Fitting a nanobody to a helical face of SdhE

This site asks a binder to cover exposed methionine and leucine side chains while satisfying the lysines and amides beside them, which are costly to bury without a partner. It is a mostly helical surface on the FAD assembly factor SdhE from Candidatus Endolissoclinum faulkneri, and the binder is a 120-residue nanobody. All structures and outcomes here come from computation, not from experiment.

Target sequence: MTKALEARKKQLRYRSTHTGSKDTELILGQFANKHLESLGESDLDKYEHLLNIEHNLLYRLITNKKIPDKELDTSVLQMLRMLTLNCIK

Starting nanobody: EVQLVESGGGLVQAGGSLRLSCAASGFTISDAIAYWYRQAPGKEREWVAAINPDEFTAYADSVKGRFTISRDNSKNTVYLQMNSLKPEDTAVYYCNVDQWWNIPDVTSYWGQGTQVTVSS

Backbone model:
Amino acid sequence: MTKALEARKKQLRYRSTHTGSKDTELILGQFANKHLESLGESDLDKYEHLLNIEHNLLYRLITNKKIPDKELDTSVLQMLRMLTLNCIK
Amino acid sequence: EVQLVESGGGLVQAGGSLRLSCAASGFTISDAIAYWYRQAPGKEREWVAAINPDEFTAYADSVKGRFTISRDNSKNTVYLQMNSLKPEDTAVYYCNVDQWWNIPDVTSYWGQGTQVTVSS
Repeated sequence: MTKALEARKKQLRYRSTHTGSKDTELILGQFANKHLESLGESDLDKYEHLLNIEHNLLYRLITNKKIPDKELDTSVLQMLRMLTLNCIK
Repeated sequence: EVQLVESGGGLVQAGGSLRLSCAASGFTISDAIAYWYRQAPGKEREWVAAINPDEFTAYADSVKGRFTISRDNSKNTVYLQMNSLKPEDTAVYYCNVDQWWNIPDVTSYWGQGTQVTVSS
């Protein structure tokens, strides 16, 4: 693993736990702890994209309150939605 | 003692199919999230598929449409059906199961892996 990739993963891990909402931070934090180290660069791009969208929209997407646009309907979102069902129950 | 035992790996021609099994003993998978990972020689371990207790599934883009994860709680077993296999799918496949005690407390179990080799 290159130093650049390791630094990117470290930054994404920090962002996962500093989103400003407790429920969102729980879900994203668990995702990062479980999966971040095993994601390829394409999936890291998808995850970073999700972290960049507006917080309220992100919360509704990961808690199954909104059907995602095709651009956002990725493997990473599916993993987050699946984890939500275990974390918030 | 807790064990996860993978089976079903082997040598197969490109375009072929294999079904992997992951049998759990010493704990019950019905409340767990189950995963398949794979690791090719010289590469990082990568996530392949996941299934949760409600039968929701997720797949890595590289296998979507070709692989299917499933579970049989009566046999305490997780499966990975692999169709349209490619040489790029050659790897050791690992079963991983997360047992949730309290949110966020989780215990993670790993199998020893099964080799899948896809020849061109």

Numbering runs sequentially along each chain, without an antibody scheme. Initially, binder Tyr35, Asn96 and Asp98 surround target Lys34, CDR2 covers target Met82, and binder Trp100 and Ile103 reach toward target Gln30 and Cys87. Each round modifies the baseline, the best design so far.

Round 1 makes Y35L/D54R/P104G. Tyr35 rests against target Lys34 and His35, while Asp54 grazes target Leu85 and Lys89, and Pro104 target Gln30. The combination is predicted to worsen binding, and no reliable pose emerges. Losing the aromatic ring may matter, though the three effects cannot be separated.

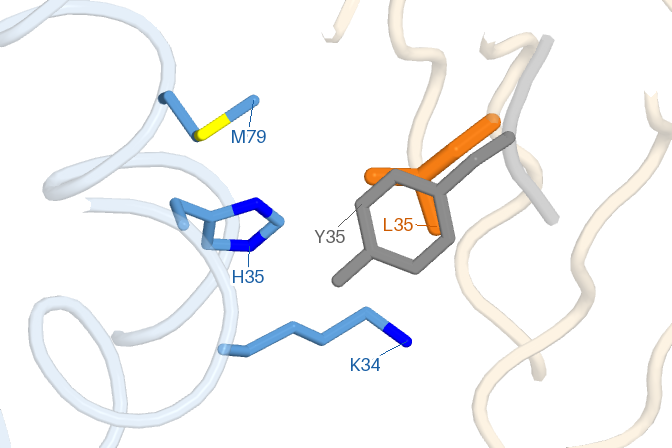
Y35L beside target Lys34, His35 and Met79, with the old side chain gray, the new one orange and target residues blue. Only one of the repeated predictions is pictured each time, with dashes for its possible hydrogen bonds; the text goes by what most predictions agree on, which may be fewer bonds.

Round 2 tries I51F/D98W/P104T. Asp98 forms a salt bridge with target Lys34; the other two make only glancing contact. Predicted binding is far down against the baseline, with no dependable placement. Tryptophan probably crowds the lysine while removing its countercharge.

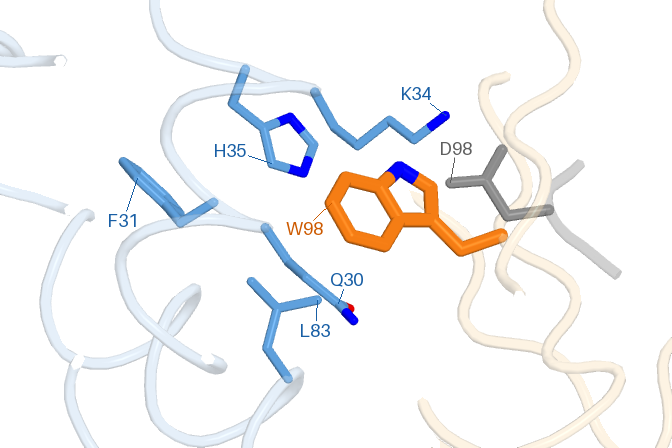
D98W near target Gln30, Phe31, Lys34 and His35.

In round 3, A50E/P53H/A58Y replaces an alanine lying against target Met82, a proline brushing target Asn86 and an alanine skimming target Gln78 and Met79. The variant is modelled as strongly affinity-reducing. Its pose is uncertain, but a carboxylate against methionine would plausibly shed water without compensation.

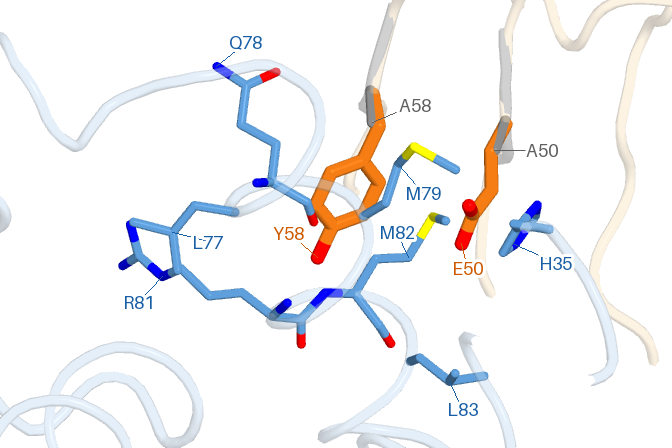
A58Y and A50E laid onto the baseline pose, near target Gln78, Met79 and Met82.

For round 4, consider A34G/F56L/W101R. Phe56 leans on target Leu85, while Ala34 and Trp101 have no persistent partner. The set is predicted to improve binding and becomes the baseline. Leu56 only grazes target Met82, Gly34 and Arg101 make no steady contact, and binder Ile103 picks up target Asn86. These contacts do not readily explain the gain.

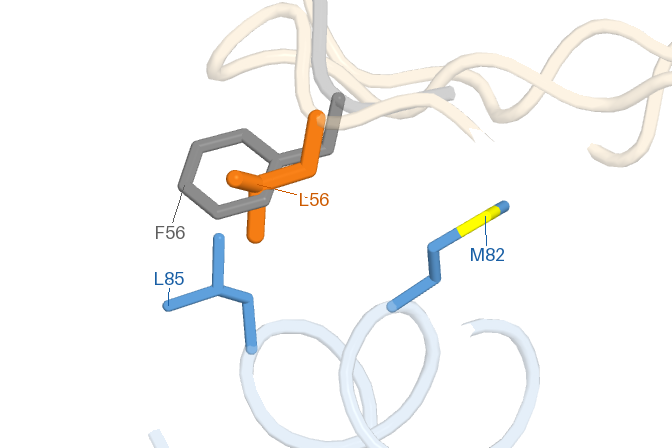
F56L beside target Met82 and Leu85.

Round 5, A50M/D98Y/S108H, changes the alanine on target Met82, the aspartate paired with target Lys34 and a serine just reaching that lysine. Computed binding falls far below the baseline, and the complex is poorly defined. The lost charge is again a suspect, as is added bulk at position 50.

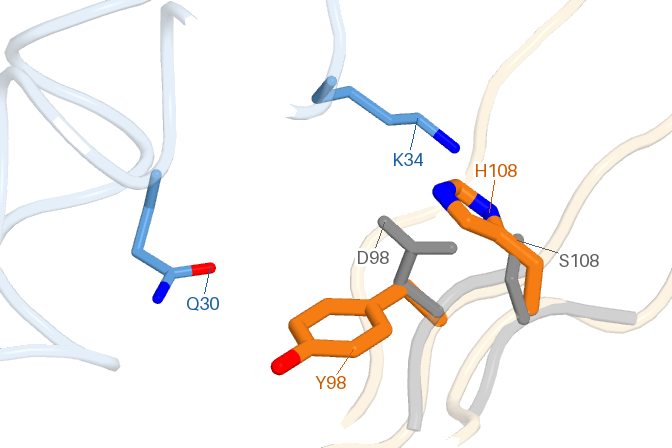
D98Y and S108H laid onto the baseline pose, near target Gln30 and Lys34.

Round 6 makes S108Q alone, at the serine bordering target Lys34. This is a strongly affinity-reducing change in the prediction, leaving no trustworthy pose. So light a contact hardly explains the loss, although a longer side chain might disturb the groups around the lysine.

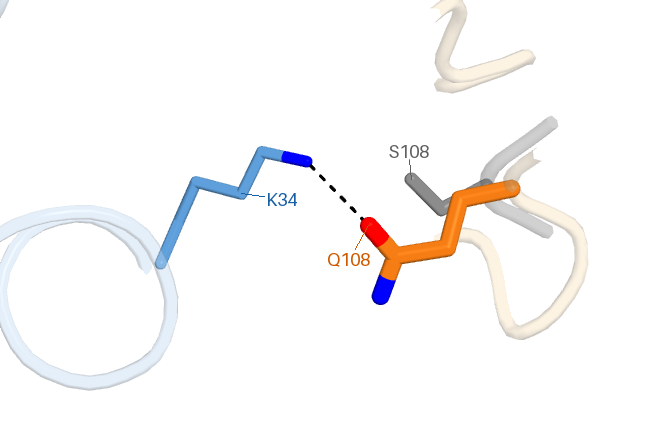
S108Q beside target Lys34.

Round 7 brings I51E/L56F/N96T. Ile51 and Leu56 skim target Met82, and Asn96 hydrogen-bonds to target Lys34. The trio is expected to worsen binding greatly, and its placement is unresolved. Threonine may be too short for that bond, and glutamate may unsettle CDR2, since position 51 usually faces the nanobody core.

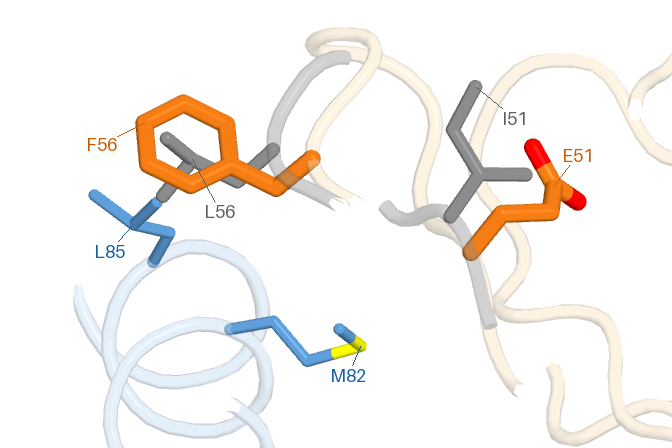
L56F and I51E near target Met82 and Leu85.

In round 8, N96A/D98Q/W100T changes both polar partners of target Lys34 and the tryptophan now lying on target Gln30, Asn86 and Cys87. Predicted binding is sharply down, without a convincing pose. Giving up a hydrogen bond, a charge and a broad ring together probably weakens two parts of the interface.

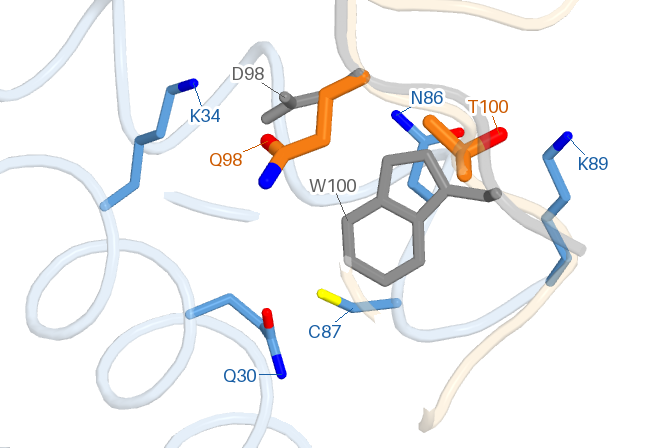
W100T and D98Q laid onto the baseline pose, near target Gln30, Lys34, Asn86 and Cys87.

Round 9 is I33L/I51V/N96Y. Ile33 touches target Asn86, Ile51 grazes target Met82, and Asn96 bonds to target Lys34. The variant is computed to reduce affinity greatly and cannot be placed reliably. Tyrosine is the least conservative substitution and may not fit beside the lysine, but it is not tested alone.

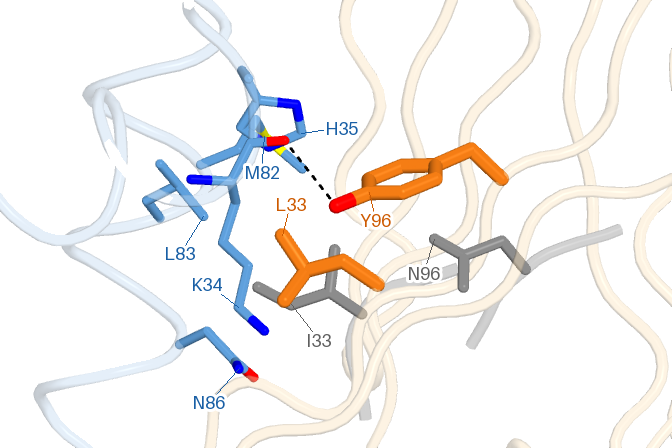
I33L and N96Y near target Lys34, His35, Met82 and Asn86.

For round 10, consider W100Y, at the ring covering target Gln30, Asn86 and Cys87. It is predicted to improve binding greatly and joins the baseline. Tyr100 sits against target Gln30, Leu83 and Cys87 and adds a hydrogen bond to Gln30. Elsewhere, binder Trp47, Asp54 and Ile103 lose their packing with target Ser75, Leu85 and Asn86, respectively. A smaller ring that also satisfies the amide seems to outweigh those losses.

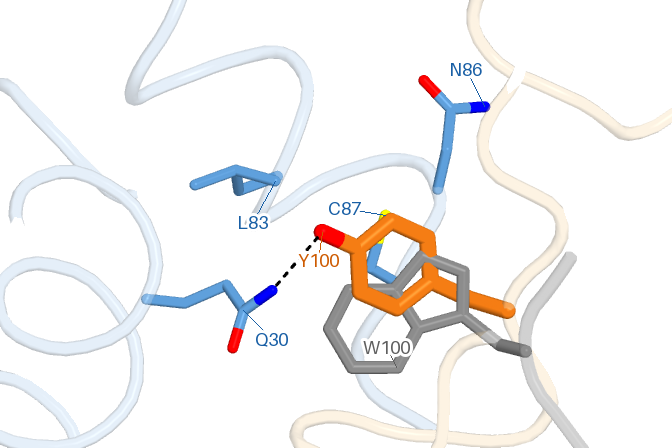
W100Y among target Gln30, Leu83, Asn86 and Cys87.

Round 11 makes A50T/I103V/S108W. Ala50 meets target Met82 and Ser108 borders target Lys34. Ile103 nestles among target Leu26, Gln30, Cys87 and Ile88, with a main-chain hydrogen bond to Cys87. Modelled binding drops far below the baseline, with no secure pose. Valine may underfill its patch while the other two crowd theirs.

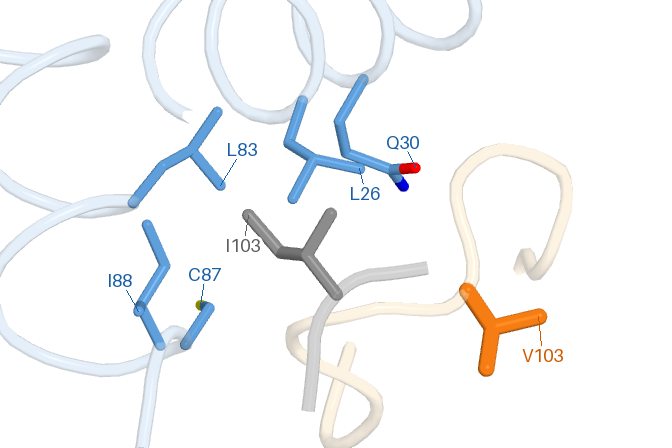
I103V laid onto the baseline pose, near target Leu26, Gln30, Cys87 and Ile88.

In round 12, R101D reverses the charge of a residue that only brushes target Lys89. The change is predicted to be affinity-reducing, and Asp101 finds no steady partner. One might expect an acid to suit a nearby lysine, so the contacts leave this result unexplained.

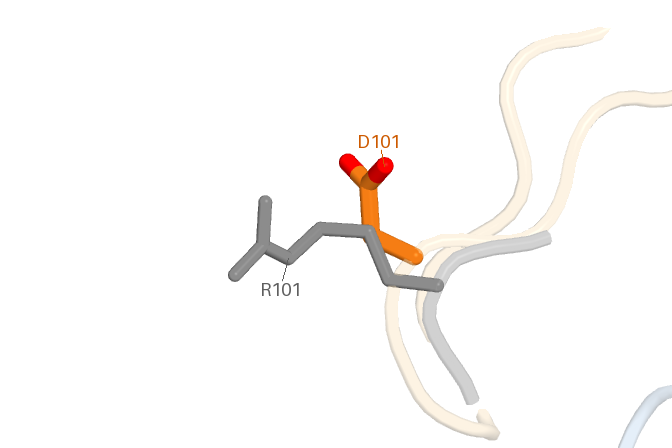
R101D, with no target residue close enough to draw.

Round 13 tries L56Y/Y59W/Y100K. Leu56 now lies on target Met82, the Tyr59 backbone bonds to target Ser75, and Tyr100 bonds to target Gln30. The set is expected to worsen binding severely, and the pose is indeterminate. Flexible lysine is probably a poor stand-in for the flat ring at position 100, though the two larger aromatics could contribute.

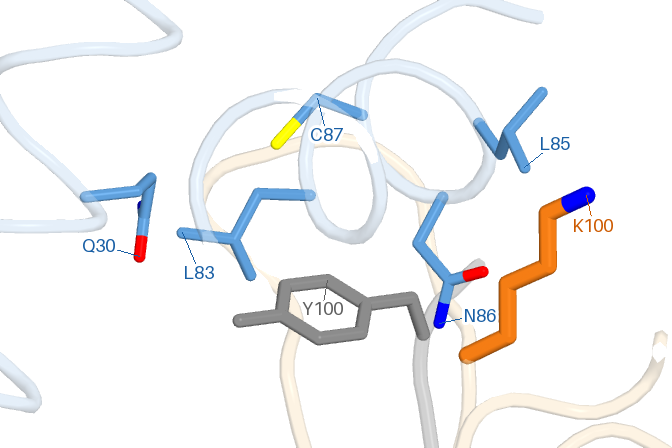
Y100K near target Gln30, Leu83 and Cys87.

Round 14, Y35K/P53Q/L56T, replaces the ring on target Lys34 and His35, the proline now against target Asn86 and the leucine on target Met82. Computed binding is far down, with no credible arrangement. Repulsion between the new lysine and target Lys34 is one plausible cause.

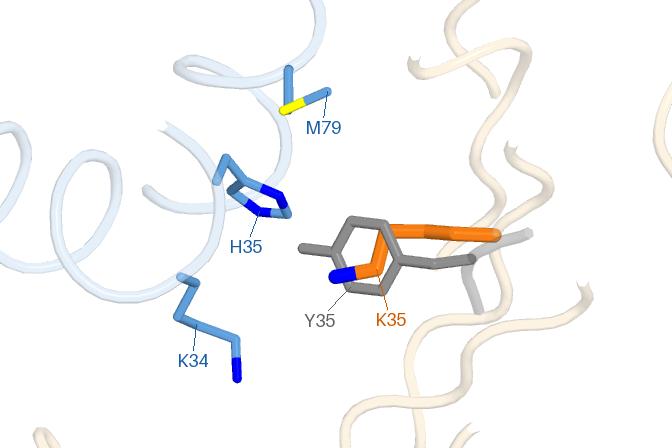
Y35K beside target Lys34, His35 and Met79.

Round 15 introduces T57I/A58K/N102D. Thr57 skims target Gln78 and Met82, Ala58 fits against target Ser75 and Met79, and Asn102 meets target Lys89. The variant is modelled as strongly affinity-reducing, and its contacts cannot be assigned. A long, charged side chain may not fit the space that Ala58 occupies.

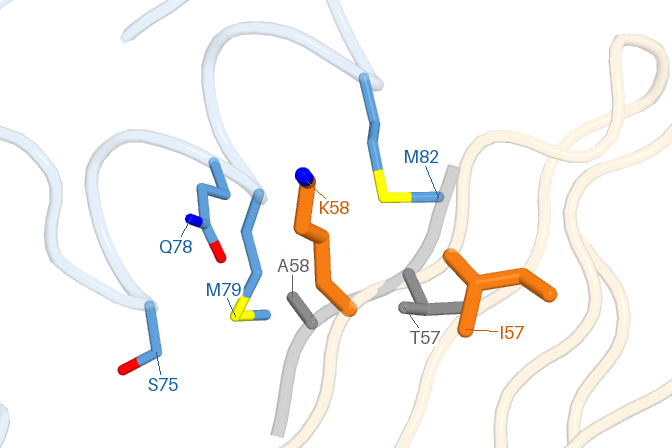
A58K and T57I near target Ser75, Gln78, Met79 and Met82.

For round 16, consider Y35F/L56G/T57R. Tyr35 covers target Lys34 and His35, Leu56 covers target Met82, and Thr57 lightly touches target Gln78 and Met82. The combination is predicted to worsen binding. Phe35 and Arg57 keep their predecessors' partners, but Gly56 scarcely reaches the methionine. That lost packing is the most visible explanation, although the missing hydroxyl or the added charge could also count.

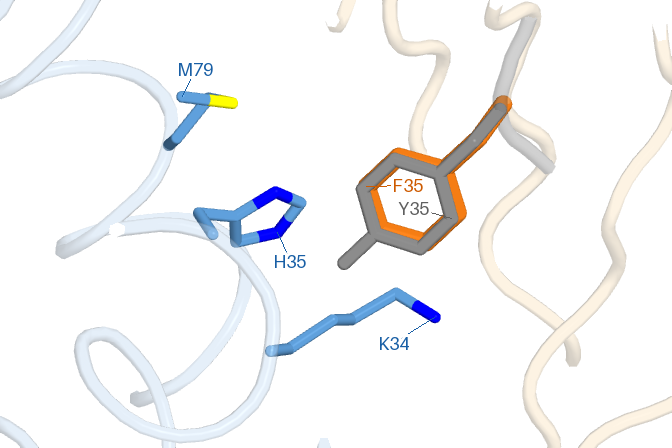
Y35F beside target Lys34, His35 and Met79.

The best design is the round 10 variant, carrying A34G/F56L/W100Y/W101R. Its interface is confidently modelled, and it is predicted to bind far better than the start.

Final nanobody: EVQLVESGGGLVQAGGSLRLSCAASGFTISDAIGYWYRQAPGKEREWVAAINPDELTAYADSVKGRFTISRDNSKNTVYLQMNSLKPEDTAVYYCNVDQYRNIPDVTSYWGQGTQVTVSS

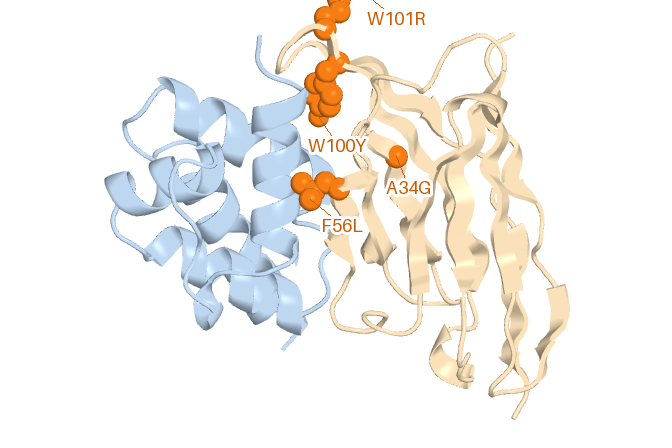
The whole final complex, with the target pale blue, the binder pale orange and side chains that differ from the start as orange spheres.

The predictions favor tyrosine at binder position 100, where it combines a hydrogen bond to target Gln30 with packing against target Leu83 and Cys87; this is the only gain traced to one substitution. Beside it, they favor keeping Ile103 against target Leu26 and Ile88, and arginine over aspartate at 101. Around target Lys34, the preferred arrangement is an aromatic ring at 35, an amide at 96, a carboxylate at 98 and a small serine at 108. Over target Met79 and Met82, it is alanine at 50 and 58 with leucine at 56. The framework adds contacts that no round tests, including Trp47 against target Met79 and salt bridges from Glu44 and Asp61 to target Lys9 and Lys46, respectively.

Most of these preferences are inferred from grouped substitutions. With that caution, the predictions argue against crowding target Lys34, removing its polar partners or placing a positive charge beside it, and against putting charge or bulk where the binder's alanines meet the target's methionines.